# Nanobody design against a DUF1905 domain

The target is a DUF1905 domain-containing protein from Alphaproteobacteria.

Target sequence: MTGTYRFASTIWRYPGEAAWRFVTLPEPISREIQLFHPRRAGFGSVKVTAAIGGSEWRTSLFPDKKTGRYLLPIKADVRKKEHLEDGAELEVSLVVPCD

Starting nanobody, numbered sequentially along the chain: EVQLVESGGGLVQPGGSLRLSCAASGRTFSTYNMAWFRQAPGQEREFVAGISSDGSRTLYADSVRGRFTNSRDNSKNTLYLQMNSLRAEDTAVYYCAANDLDFTDGVSHQFFWEYWGQGTLVTVSS

Folding the sequences together gives this model.
Amino acid sequence: MTGTYRFASTIWRYPGEAAWRFVTLPEPISREIQLFHPRRAGFGSVKVTAAIGGSEWRTSLFPDKKTGRYLLPIKADVRKKEHLEDGAELEVSLVVPCD
Amino acid sequence: EVQLVESGGGLVQPGGSLRLSCAASGRTFSTYNMAWFRQAPGQEREFVAGISSDGSRTLYADSVRGRFTNSRDNSKNTLYLQMNSLRAEDTAVYYCAANDLDFTDGVSHQFFWEYWGQGTLVTVSS
């Protein structure tokens, strides 16, 4: 079944040389996605459609082995369009398609 | 959803050349960054080369810089790896991979690649 989730989180920078930015999904939402959306790719990623402000885009959730929570990448073009800086708090909507 | 199939592996002598291809099917190829990784027996999978979705940026592992050329043809949905001056240490299974993240130096981290091929074996031996 298609899942729709909304949550607040903060943007953080992936450590090291990578310039990637992520938000971390809350544990309850991560657990529900693990349970009800079994389709995976790569090293356990889950395809989603994400929305922040006026931006909507297809992307993937990546599992964080240490916490059991998913990471949502926030691409540079979305961050620029929505004026998001490191540490910004934002509301995220996710759609996890069925299959 | 993109499916990736590598081809072009084989046996080659040291100093020789080989060209690998990765055919992509499914969703639009031109939206994905692409990379080659390789894995020798008993070793961790290591980054070889990456190329941005529009082909404008490339990254190479130090061990292959100057010998390998990563390129893409978005009209044919195909990724290529031209391998020249091959050495015994290049022996490995070579994998192509795709993702739609920002193209950064972090593309060398295998965990952030969503789609992988099954691999093609390259053996460099006398």

All structures and binding outcomes here come from computation, not from measurement.

## CDR3 and the surface around the target's W20

L101H+Y115Q ranks far worse than the starting design, which serves as the parent. The binder's L101 rests against target W20, F62 and P73, while its Y115 only grazes target K47. The variant cannot be placed reliably on the target. A polar histidine may suit that greasy surface poorly, but either swap could be responsible.

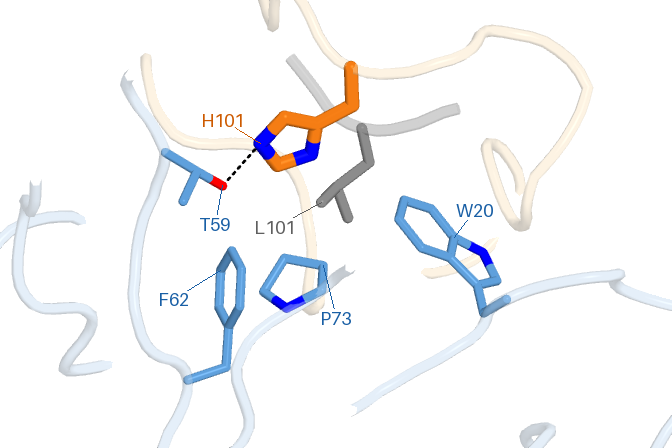
L101H with target W20, T59, F62 and P73, showing the old side chain in gray, the new one in orange and target residues in blue. Here and below, any dashes link polar atoms that lie close in one sampled model; the description keeps to bonds found in a majority of the models.

F112L is predicted to bind much more weakly. In the parent, the binder's F112 nestles among target Y14, W20, F22 and F62, and with leucine there the binding mode becomes uncertain. Leucine is still hydrophobic, so this aromatic cluster probably calls for the size and flat face of a ring.

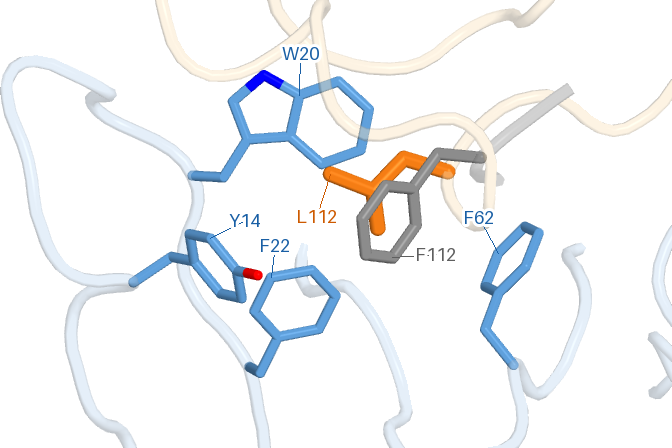
F112L with target Y14, W20, F22 and F62.

D100K comes out far behind in the prediction. The binder's D100 makes a backbone hydrogen bond to target K75, and the lysine variant has no dependable modelled position. One possible reason is the added positive charge near the target's basic K75 and R58.

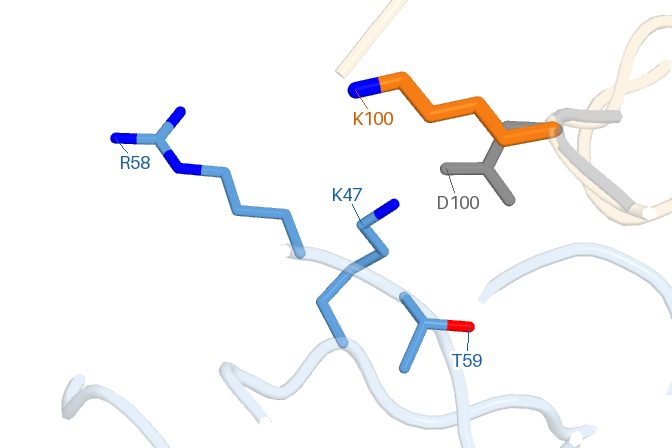
D100K laid onto the parent's pose, with target K47, R58 and T59.

Q110K+E114Y ranks worse. The binder's Q110 lies against target F43. Its E114 forms a salt bridge with target K47, hydrogen-bonds to S60, touches S60 and F62, and pairs backbone to backbone with G42. Tyrosine cannot keep the salt bridge, but the variant's placement is too uncertain to show new contacts, and neither swap can be singled out.

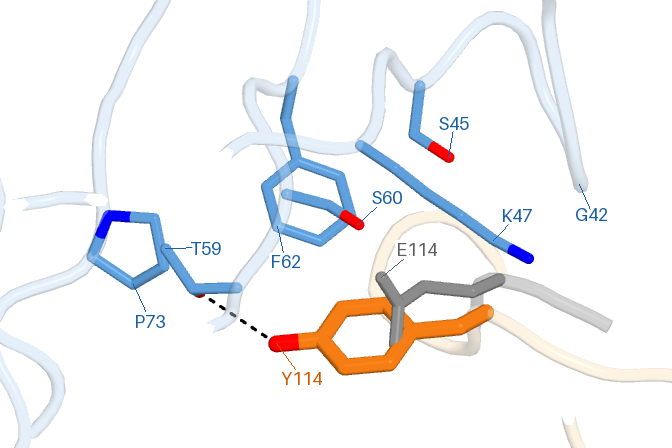
E114Y with target G42, K47, S60 and F62.

For G106P, the predicted effect is strongly negative. The binder's G106 only brushes target A18 and W20, yet proline leaves the complex without a clear arrangement. The contacts say little about why. Glycine allows backbone angles that proline forbids, so the loop's shape may be at stake.

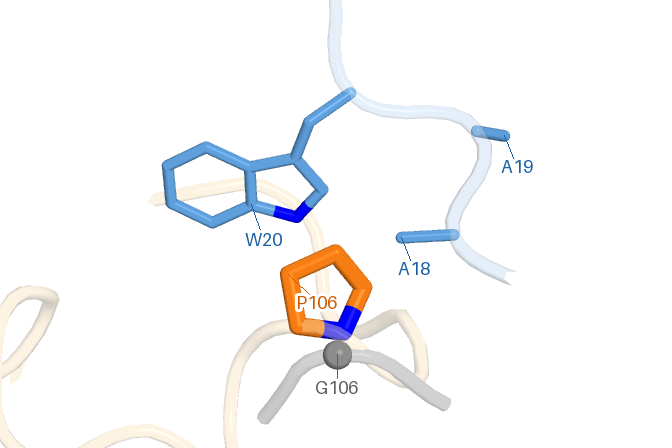
G106P with target A18, A19 and W20.

## CDR3 near the target's charged side chains

D105R is predicted to bind more tightly. The binder's D105 sits against target E17, putting negative charges side by side. Arginine keeps the contact and forms a salt bridge with E17, so the gain likely comes from turning repulsion into attraction. This variant becomes the parent.

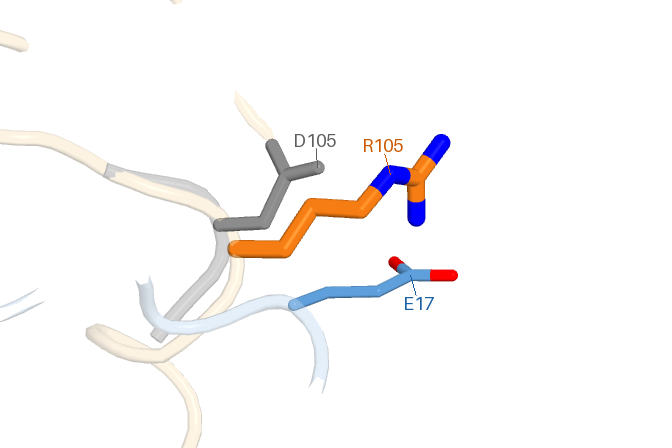
D105R with target E17.

D102W+F111M is predicted to diminish binding sharply. The binder's D102 forms a salt bridge with target R79, hydrogen-bonds to the backbone of A76, lies against K75 and A76, and bonds through its own backbone to W20. The binder's F111 covers target F43, F62 and P63. The variant finds no convincing fit, and losing either the carboxylate or the phenyl ring could account for that.

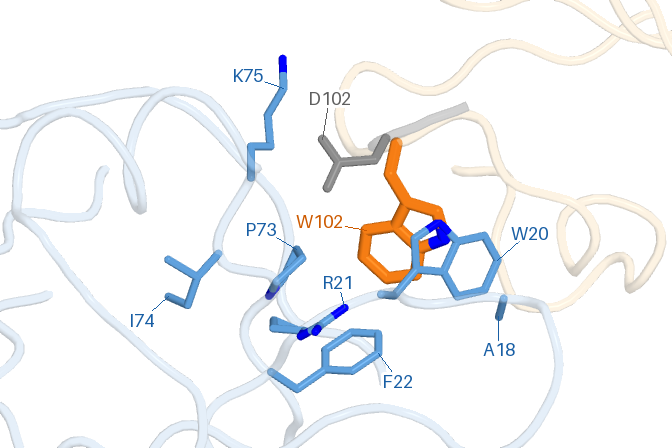
D102W laid onto the parent's pose, with target W20, P73, I74 and K75.

## The N-terminal side of CDR3

D100W comes out behind in the prediction. In this parent, the binder's D100 makes only glancing contact with target R58 and K75. Tryptophan settles against target R58 and T59, but the binder's Y115 loses the contact it now has with target K47. Both lysine and tryptophan fare worse than aspartate, which suggests that a small acidic residue suits these basic surroundings.

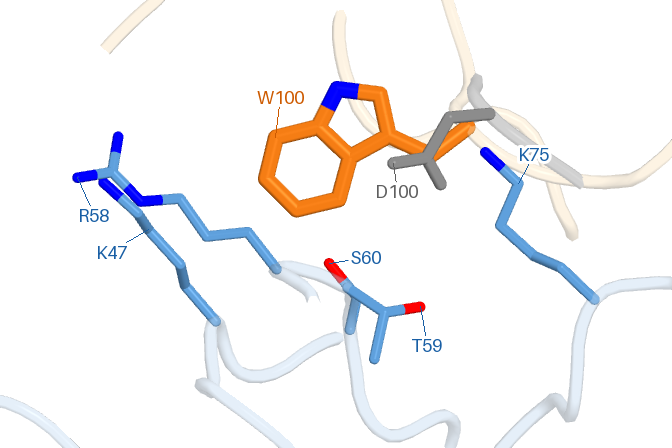
D100W with target K47, R58, T59 and K75.

N99K+W113Y ranks much worse. The binder's N99 has no lasting contact with the target, and its W113 just skims target G42 and F62. Such sparse contacts do not explain why the variant's placement becomes unreliable. One or both residues may help hold CDR3 in shape.

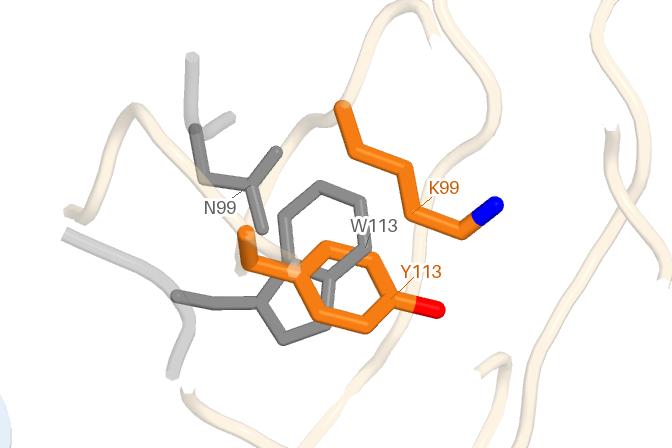
N99K+W113Y, with no target residue close enough to be drawn.

With L101P, binding is predicted to be far weaker. The binder's L101 leans on target W20 and P73 in the parent, whereas the proline variant has no well-defined binding mode. Proline is shorter and restricts the backbone. Taken with the earlier histidine variant, this suggests that leucine's nonpolar reach matters here.

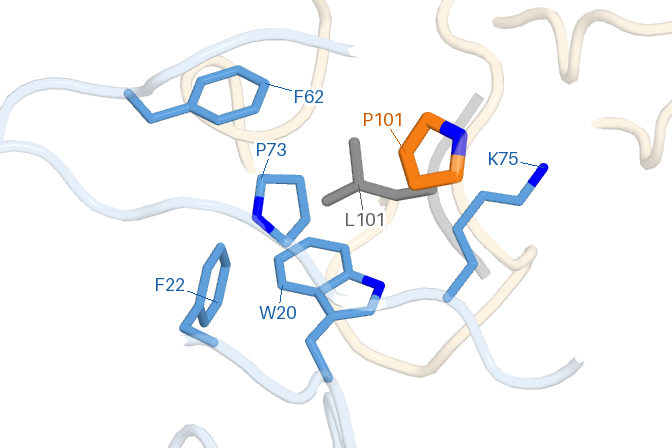
L101P laid onto the parent's pose, with target W20, F62 and P73.

## The C-terminal side of CDR3

H109E+E114V comes out ahead in the prediction. The binder's H109 has no consistent partner, while glutamate there hydrogen-bonds to target Y14. Valine at binder position 114 keeps the backbone bond to target G42 and the contact with F62, but gives up the salt bridge to K47 and the contacts with S60.

That salt bridge thus seems dispensable in this combination, and its loss alone may not explain Q110K+E114Y. The gain could come from the new hydrogen bond, from a compact nonpolar residue beside target F62, or from both. The two swaps join D105R in the new parent.

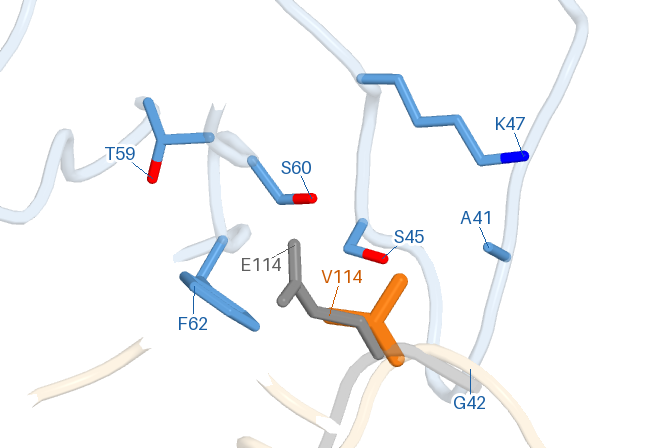
E114V with target G42, K47, S60 and F62.

Y115W ranks far worse. Tryptophan lies against target K47 just as the binder's tyrosine does, but there are losses elsewhere. The binder's R27, in CDR1, no longer rests on target R58, and its E109 loses the hydrogen bond to target Y14. The larger ring may shift how the nanobody sits.

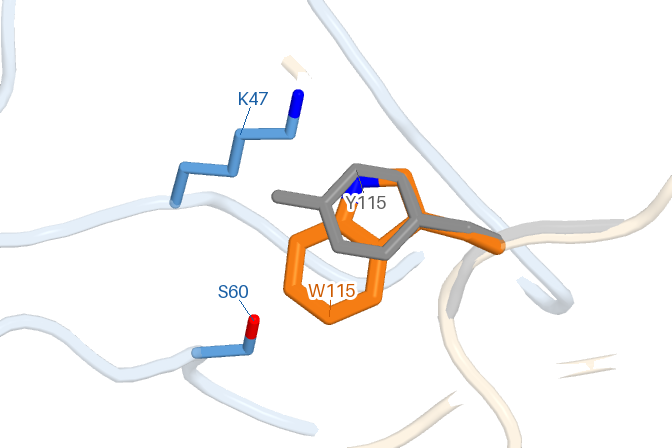
Y115W with target K47 and S60.

F111V is predicted to diminish binding greatly. Valine still touches target F43 but no longer reaches F62 or P63, which the binder's phenylalanine also covers. Considered alongside the methionine variant, this suggests that the site needs a broad ring and that hydrophobic character alone is not enough.

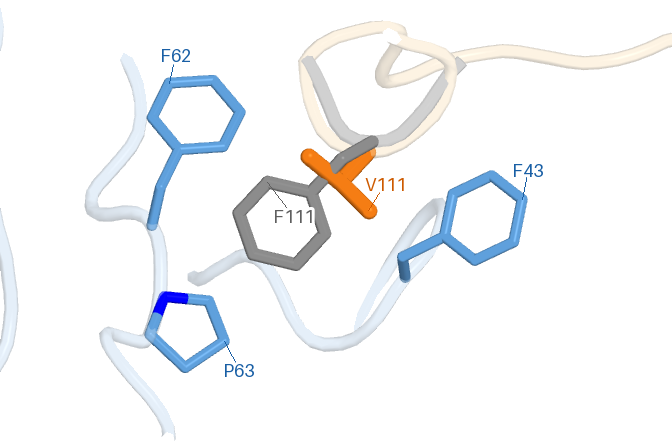
F111V with target F43, F62 and P63.

The predicted effect of Y115P is large and negative. Proline loses tyrosine's contact with target K47. The neighboring binder residue V114 loses both its backbone bond to target G42 and its contact with F62, and binder T104 loses its hydrogen bond to target W20. Binder E109 gains some packing against target Y14, apparently too little to compensate. Every variant altered at position 115 falls behind, so tyrosine may be helping to seat this end of the loop.

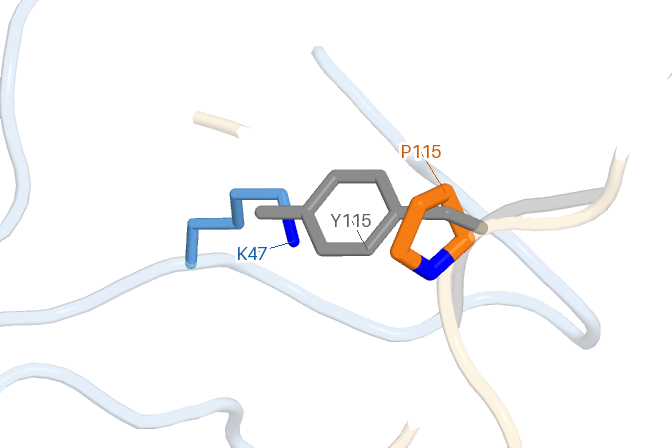
Y115P with target K47.

G106F+E109K comes out well behind in the prediction. The swaps put a bulky ring where the binder's glycine skirts target A18 and W20, and remove the glutamate that bonds to target Y14. No trustworthy arrangement emerges for the variant. The result agrees with G106P in suggesting that glycine suits the loop, though the charge reversal may also contribute.

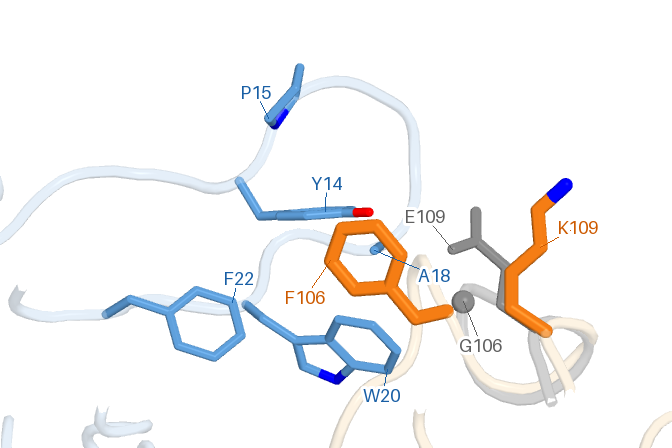
G106F+E109K laid onto the parent's pose, with target Y14, A18 and W20.

E109V+F112K is predicted to bind far more weakly, and its position on the target is unresolved. Valine cannot make the side-chain hydrogen bond from binder E109 to target Y14, and lysine replaces the ring that sits among target Y14, W20, F22 and F62. Since F112L is very costly by itself, losing that ring is a likely cause, although the two swaps are not separated here.

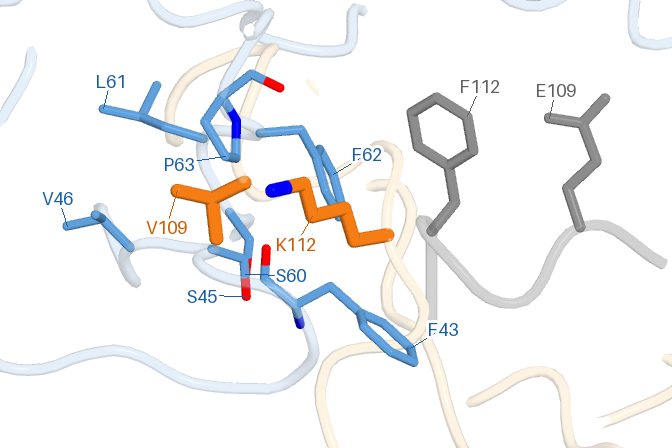
E109V+F112K laid onto the parent's pose, with target F43, S60, F62 and P63.

## The whole interface

The best design carries D105R+H109E+E114V. It ranks far better than the starting nanobody, and its predicted interface is moderately confident.

Final sequence: EVQLVESGGGLVQPGGSLRLSCAASGRTFSTYNMAWFRQAPGQEREFVAGISSDGSRTLYADSVRGRFTNSRDNSKNTLYLQMNSLRAEDTAVYYCAANDLDFTRGVSEQFFWVYWGQGTLVTVSS

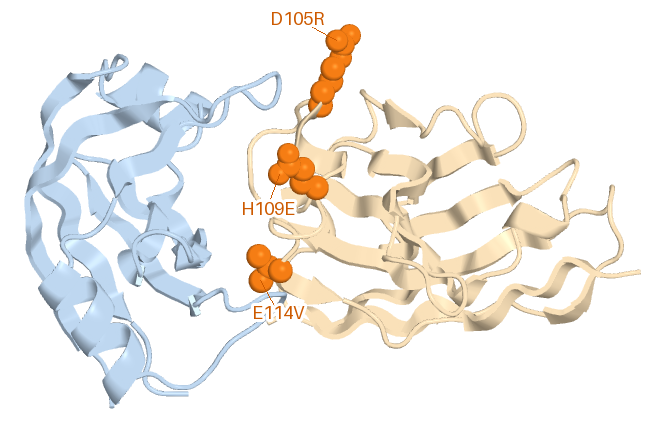
The whole final complex, with the target in pale blue, the binder in pale orange and the side chains that differ from the start as orange spheres.

## What the target wants from a binder

The predictions favor a CDR3 that covers the target's aromatic surface with well-fitted nonpolar side chains. On the binder, that means phenylalanine at 112 for target Y14, W20, F22 and F62, phenylalanine at 111 for target F43, F62 and P63, and leucine at 101 beside target W20 and F62. Binder Q110 and framework residue W116 add modelled contact with target F43.

Around this core, the predictions favor matching polar partners, most clearly arginine at binder position 105 opposite target E17. The best design also keeps binder D102 paired with target R79 and binder T104 hydrogen-bonded to target A18 and W20. Binder E109, facing target Y14, and V114, beside target G42 and F62, are favored as a pair. Tyrosine is the preferred residue at binder position 115, against target K47.

The predictions argue against smaller or nonaromatic residues at binder positions 111 and 112, an acid facing target E17, lysine or tryptophan at 100, tryptophan at 115, and proline at 101, 106 or 115. They also favor leaving binder G106 and the N99 and W113 pair alone, since residues that hardly meet the target may still shape the loop that does.